Interviewer: What is the target?

Designer: It is UPF0434 protein F2645_08485 from an Actinomycetes bacterium, possibly just one domain of it.

Interviewer: And the site?

Designer: A largely hydrophobic surface formed by helix and loop residues. All structures and binding effects here are computed, not measured in a laboratory.

Interviewer: The target sequence is: MNIDPALLTILACPEDKGPLWFVESENLLFNPRLQRLYPVIDGIPVMLIQESSAVTDTEAQRLQGIITSQGLNPTF

The starting binder, a nanobody, is: QVQLVETGGGLVQPGGSLRLSCTASGFTFEDHLHTWYRQAPGKQRELVAVINYDPDRKNYTDSVRGRFTISRDNTKNMVYLQMNSLKPEDTAVYYCNVFATISWGQGTQVTVSS

The predicted pose of the binder on its target:
């Protein structure tokens, strides 16, 4: 299910309170500063640090590539 | 343990107003984003409003923009939804949520009928 667009201007990382990028093709929210992913379940973001995942430098570069190529904007 | 209790619902005529409240406990209130969702009979639950850690950073679904206002009071651990110019289409059970739990409270019923 798709995340509600109204959230895409508001969501913040629960750890550093900074912006996130919604990567629609992966259905996840990405924090490139901490290299953490937050899942989206049935259009509802799960904003819990303990439910987040760290990613490798390689995977972070891949996600950054998607962000750049698709012109994705941060939540703020 | 996170606890969310919604209050303030009721029966109102079209054009009327209601103020919903969400009492939250069991977590560090100011560290969370807060939302209101609603669910009408036979429909999926939908976002109504969201408010950031910065109380001036907030957004709404298009159908309520300009009519509803979300606010928060970190000293009382309260989230509010001021609903003005209510329409029959706003009839639903309203839920608050903090993105820190997948559990939903009982909600509060809002009925807009002539």

Numbering runs sequentially along each chain. What does the first step, D31L+L33F+A100G, do?

Designer: Binder D31 starts in a salt bridge with target K17, while L33 touches target L11 and A100 touches target L48. The predicted effect is negative. No reliable pose emerges, so contacts cannot explain why, and the starting design remains the baseline.

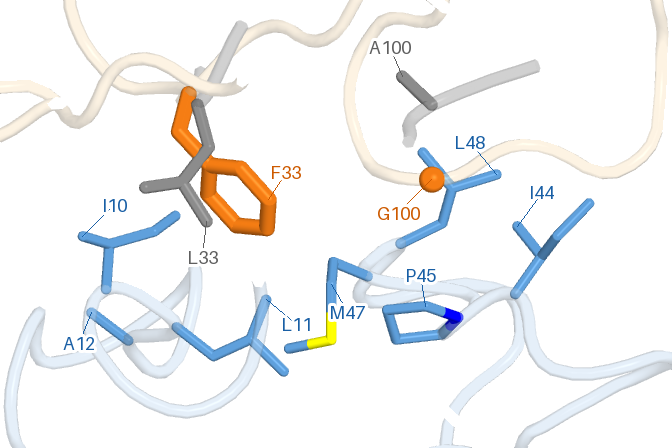
L33F and A100G near target L11, A12 and L48, with old side chains gray, new ones orange and target residues blue. Only one of the repeated predictions is pictured each time, with dashes for its possible hydrogen bonds; some don't hold up in repeat predictions, and the text doesn't count them.

Interviewer: What about E30K+L33F+K58V?

Designer: Binder E30 has no stable contact, L33 meets target L11, and K58 grazes target I10. Predicted affinity is about unchanged, so the baseline stays. F33 spreads across target I10, L11 and A12, but the salt bridge to K17 disappears, perhaps offsetting the extra packing.

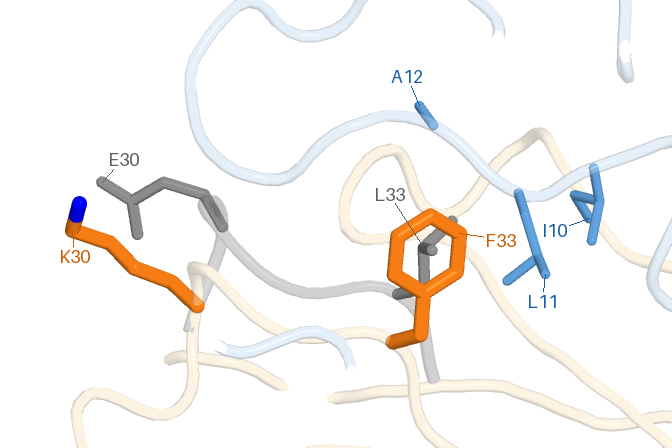
L33F and E30K, shown with target I10, L11 and A12.

Interviewer: And Y53F+R57I+F99L?

Designer: Binder Y53 lies against target A12 and K17, and R57 against I10 and F76. Binder F99 covers target L7, L11, I44, P45 and M47, with a backbone hydrogen bond to M47. The set is predicted to be tolerated, without displacing the baseline. F53 keeps the same partners, I57 retains I10, and L99 holds L7, P45, M47 and the hydrogen bond. Leucine apparently supplies enough hydrophobic surface there.

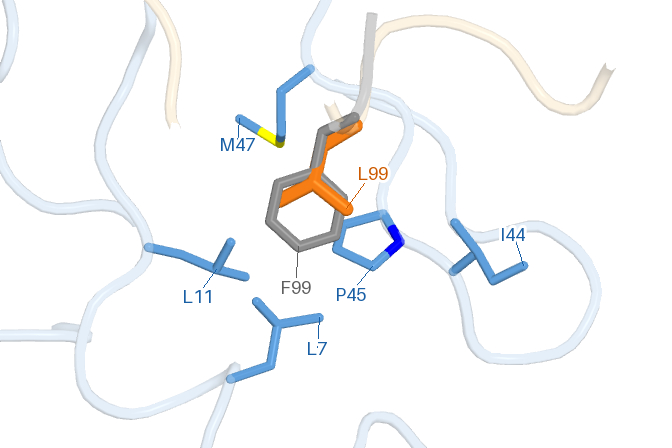
F99L beside target L7, L11, I44, P45 and M47.

Interviewer: How does Y53H fare alone?

Designer: It replaces the tyrosine touching target A12 and K17. The modelled interaction is about as strong, and the baseline stands. H53 keeps only K17, while binder R57 gains a hydrogen bond to the target T9 backbone, which may compensate.

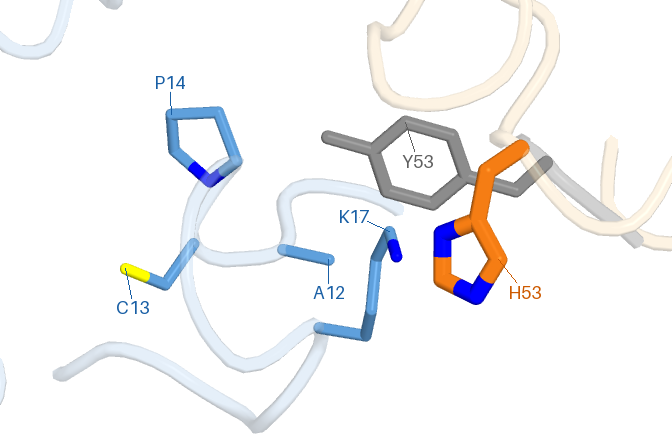
Y53H near target A12, P14 and K17.

Interviewer: And a larger ring, Y53W?

Designer: Against that same tyrosine, the predicted effect is neutral, so nothing is carried forward. W53 still meets target A12 and K17, and binder Y37 picks up target I44. This position seems to accept rings of different sizes.

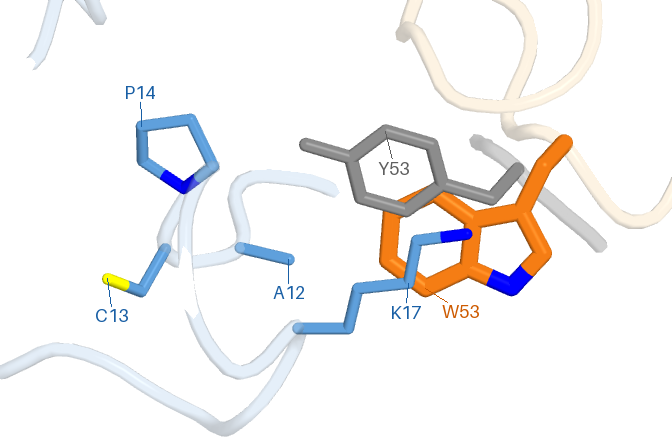
Y53W near target A12, P14 and K17.

Interviewer: What happens with L33F+Y53W+F99L?

Designer: The outgoing residues touch target L11, the A12 and K17 patch, and the surface around M47, respectively. Predicted affinity increases, and this becomes the baseline. Binder F33 spans target I10, L11, A12 and M47, W53 adds P14, and L99 keeps L7, P45 and M47. The K17 salt bridge and binder N52's hydrogen bond to the target I10 backbone are lost. Each mutation has appeared in a neutral step, so the combination seems to matter, perhaps because a smaller residue at 99 lets F33 reach M47.

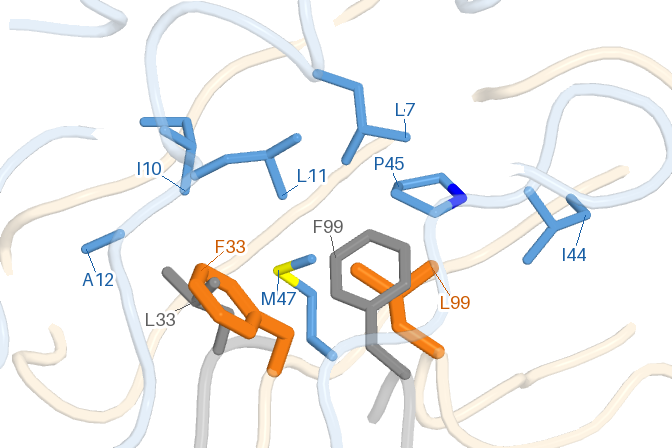
F99L and L33F among target L7, I10, L11, A12 and M47.

Interviewer: Next is F33L+V50I+R57S.

Designer: Binder F33 has that broad footprint, V50 touches target L7 and I10, and R57 hydrogen-bonds to the target T9 backbone. The modelled interaction gets much weaker. L33 misses A12, S57 loses the hydrogen bond, and I50 keeps valine's partners. Either loss could contribute, as could crowding by isoleucine.

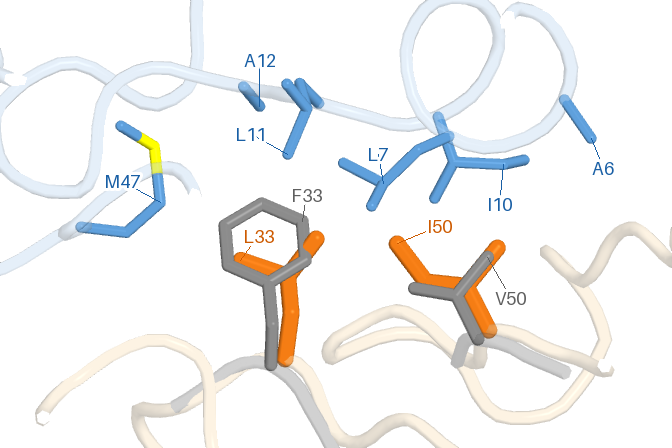
F33L and V50I with target L7, I10, L11, A12 and M47.

Interviewer: What does L99V do by itself?

Designer: Binder L99 rests against target L7, P45 and M47. Predicted affinity decreases. V99 preserves the backbone hydrogen bond but stops packing against M47, suggesting that valine is too short to fill the space well.

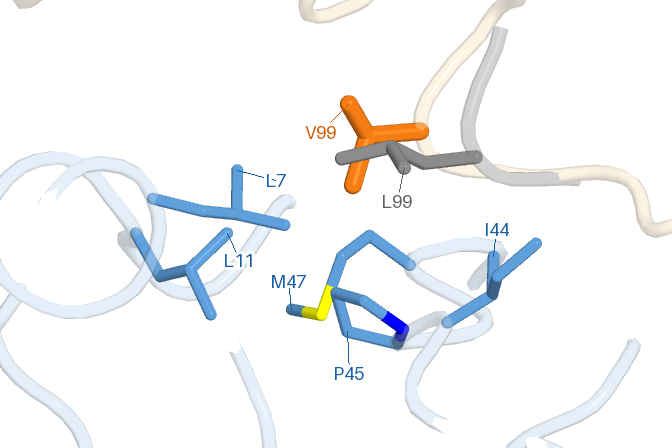
L99V beside target L7, P45 and M47.

Interviewer: And W53F+N97Y+L99Q?

Designer: Binder W53 covers target A12, P14 and K17, N97 brushes target I44, and L99 sits as before. The predicted effect is strongly negative. Y97 gains firmer contact with I44, but F53 keeps only K17 and Q99 only M47. A polar amide probably suits this hydrophobic spot poorly, though its share is not isolated.

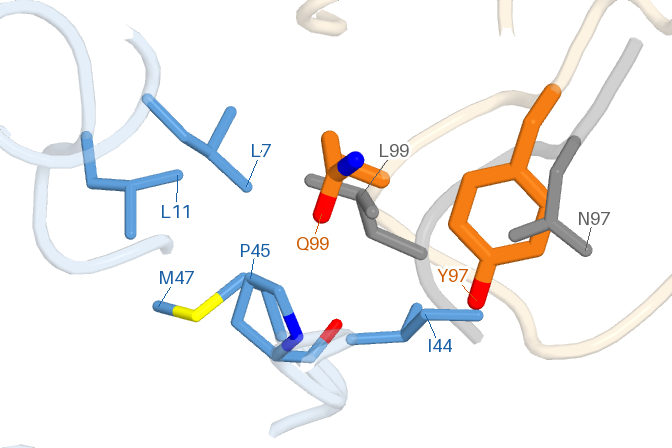
L99Q and N97Y near target L7, I44, P45 and M47.

Interviewer: How about N52F+R57D+I102Y?

Designer: Binder N52 touches target I10, R57 bonds to the target T9 backbone, and I102 contacts target I41. This is predicted to be highly damaging. The complex has no dependable arrangement, leaving the cause unclear.

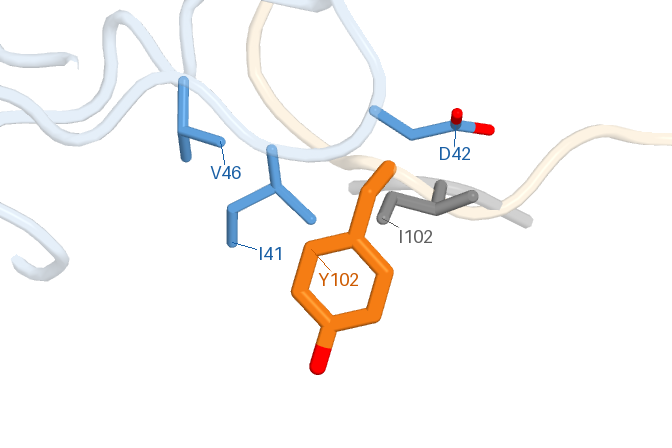
I102Y near target I41, D42 and V46.

Interviewer: What comes of D31L+H34R+T101V?

Designer: In the baseline, binder D31 and H34 lack steady contacts, and T101 only skims target E51. The modelled interaction gets stronger, and all three mutations join the baseline. None of the new side chains makes a steady contact either. However, binder F29 gains target L48, H32 gains P14 as W53 releases it, and I102 gains I44. The benefit may be indirect, through how the loops settle.

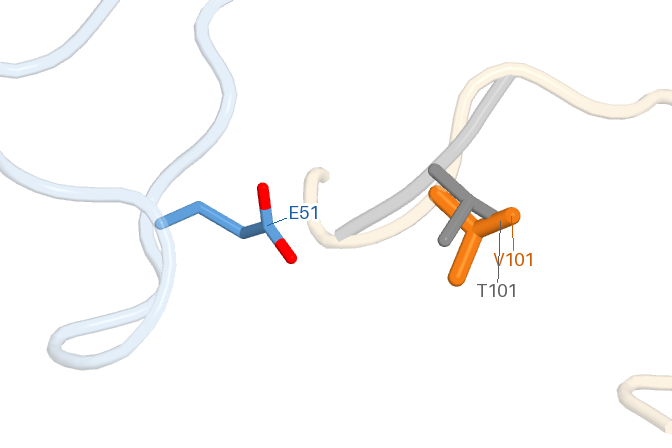
T101V with target E51.

Interviewer: Then H32L+F33I+A100L?

Designer: Binder H32 meets target P14, F33 spans I10, L11, A12 and M47, and A100 touches L48. Predicted affinity decreases sharply. L32 has no stable partner and I33 merely grazes I10 and A12, although L100 retains L48. Losing the ring's broad coverage is a plausible contributor.

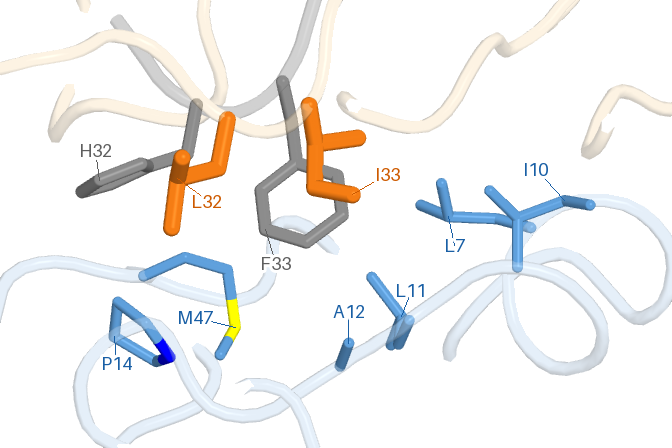
F33I and H32L near target I10, L11, A12, P14 and M47.

Interviewer: What of T35D+V50I+R57A?

Designer: Binder T35 brushes target L7, V50 touches L7 and I10, and R57 now only skims T9, I10 and F76. The predicted effect is very negative. I50 keeps its partners, A57 grazes I10, and D35 finds nothing steady, while contacts with target I44 and P45 disappear elsewhere. Placing a charge near hydrophobic L7 may be costly.

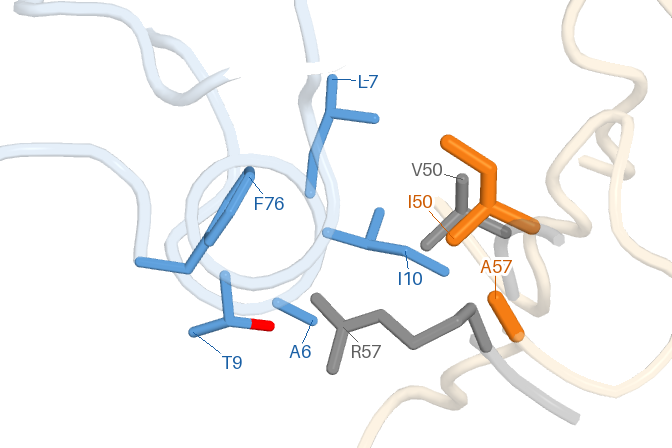
V50I and R57A with target L7, T9, I10 and F76.

Interviewer: And W53D+L99W+I102Y?

Designer: Binder W53 contacts target A12 and K17, L99 contacts P45 and M47, and I102 contacts I41 and I44. The modelled interaction becomes far weaker. W99 adds L7, but Y102 loses I44, and D53 makes no steady contact despite the opposite charge on K17. That patch seems to favor a ring over an acid.

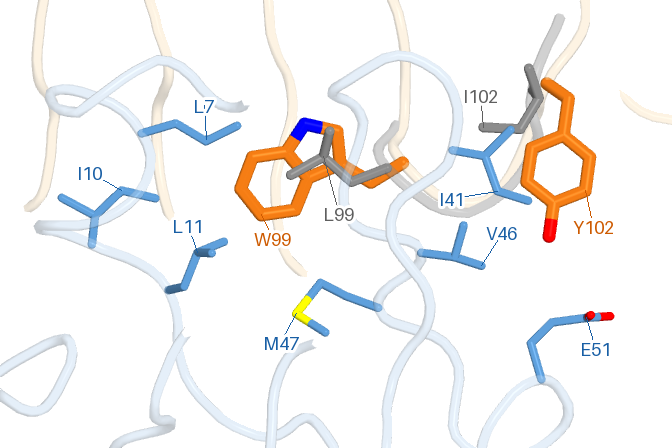
L99W and I102Y near target L7, I41, V46 and M47.

Interviewer: Where does N59T+L99V+A100M lead?

Designer: Binder N59 hydrogen-bonds to target T9 and the A6 backbone, also touching A6 and I10. Binder L99 holds target P45 and M47, and A100 meets L48. The set is predicted to be severely damaging. T59 keeps only I10, V99 only P45, and M100 stays against L48. Lost hydrogen bonds at 59 and to the M47 backbone probably both contribute.

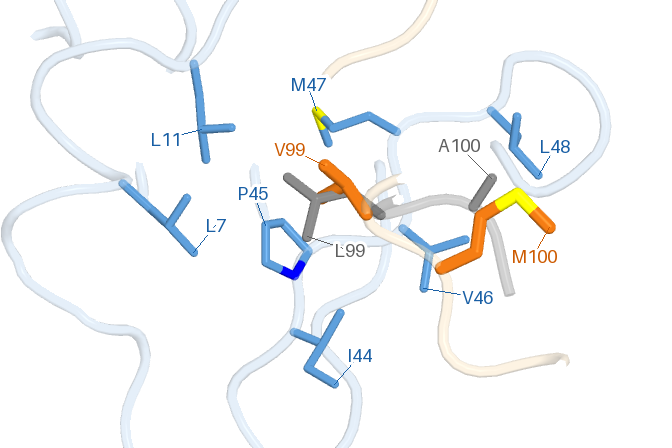
L99V and A100M beside target P45, M47 and L48.

Interviewer: What about F29I+T35Y+R57Y?

Designer: Binder F29 lies against target L48, T35 grazes L7, and R57 lightly meets T9, I10 and F76. Predicted affinity decreases greatly. I29 retains L48, but the tyrosines make only glancing contacts, and binder N52 and N59 both lose target I10. The added bulk may disturb neighboring residues.

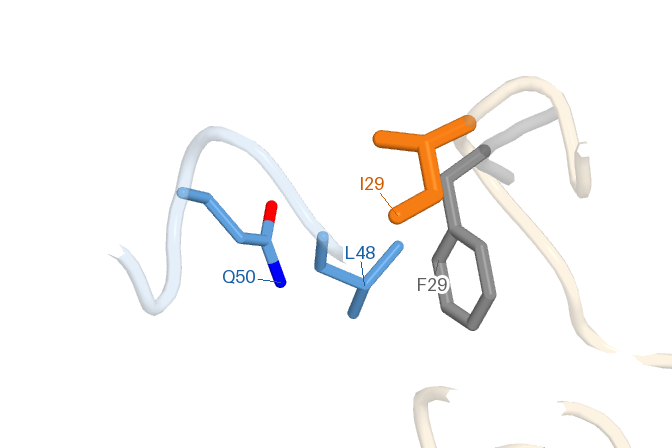
F29I near target L48 and Q50.

Interviewer: And A100G alone?

Designer: Binder A100 touches target L48. Removing its methyl group is predicted to be advantageous, and G100 enters the baseline. Glycine lightly skirts the target from I44 to L48, while binder L31 gains P14 and K17, and Q44 regains M1. Some contacts go, including binder H32's with P14. A smaller, more flexible residue may let the binder settle better, although its presence in the first step suggests that context matters.

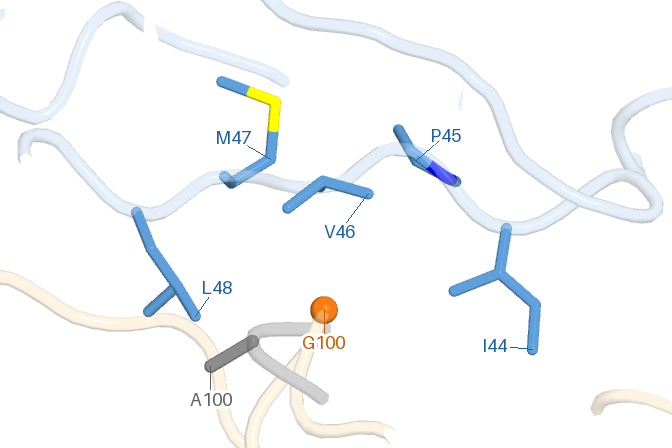
A100G alongside target I44, P45, V46, M47 and L48.

Interviewer: What does F33H+W53L+L99V do?

Designer: Binder F33 covers target I10, L11, A12 and M47, W53 covers A12, P14 and K17, and L99 meets P45 and M47. The modelled interaction gets considerably weaker. H33 keeps its partners and adds a hydrogen bond to the A12 backbone, and V99 touches L7, P45 and M47. But L53 has no steady contact, and binder L31 loses P14 and K17. Uncovering that patch may outweigh the new bond.

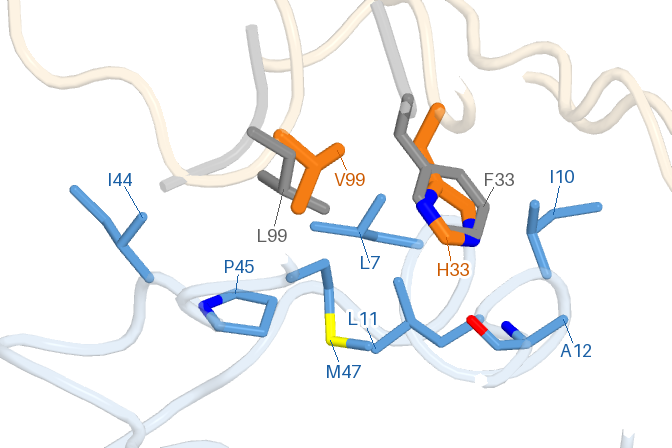
L99V and F33H among target L7, L11, A12, P45 and M47.

Interviewer: Which design is best overall?

Designer: The one carrying D31L+L33F+H34R+Y53W+F99L+A100G+T101V. Its interface is confidently modelled, and its predicted affinity is far above the start's. It includes all three mutations from the first step, where they had a negative predicted effect.

Its sequence is: QVQLVETGGGLVQPGGSLRLSCTASGFTFELHFRTWYRQAPGKQRELVAVINWDPDRKNYTDSVRGRFTISRDNTKNMVYLQMNSLKPEDTAVYYCNVLGVISWGQGTQVTVSS

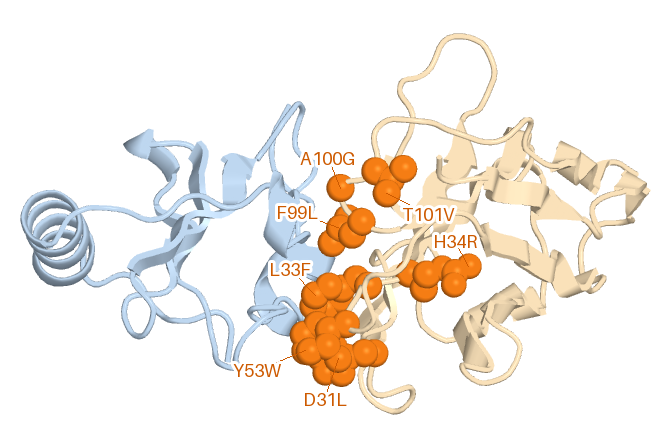
The whole final complex, with the target pale blue, the binder pale orange and side chains differing from the start as orange spheres.

Interviewer: So what does this target want from a binder?

Designer: The predictions favor broad hydrophobic coverage. Binder position 33 suits phenylalanine across target I10, L11, A12 and M47, paired with leucine at 99 against P45 and M47. Position 53 suits an aromatic ring, here tryptophan, over target A12, P14 and K17, with L31 alongside in place of the salt bridge. Glycine is favored at 100 in this setting.

Binder N59 supplies hydrogen bonds to target A6 and T9. Binder V50 and L47 cover target L7, F29 meets L48 and Q50, and Q44 reaches M1, though none of these is varied alone.

The clearest thing to avoid is valine at 99. The predictions also disfavor glutamine or tryptophan there, losing the ring at 53, replacing F33 or N59, isoleucine at 50, and charge or bulk at 35, but those warnings come from combined mutations and are less certain.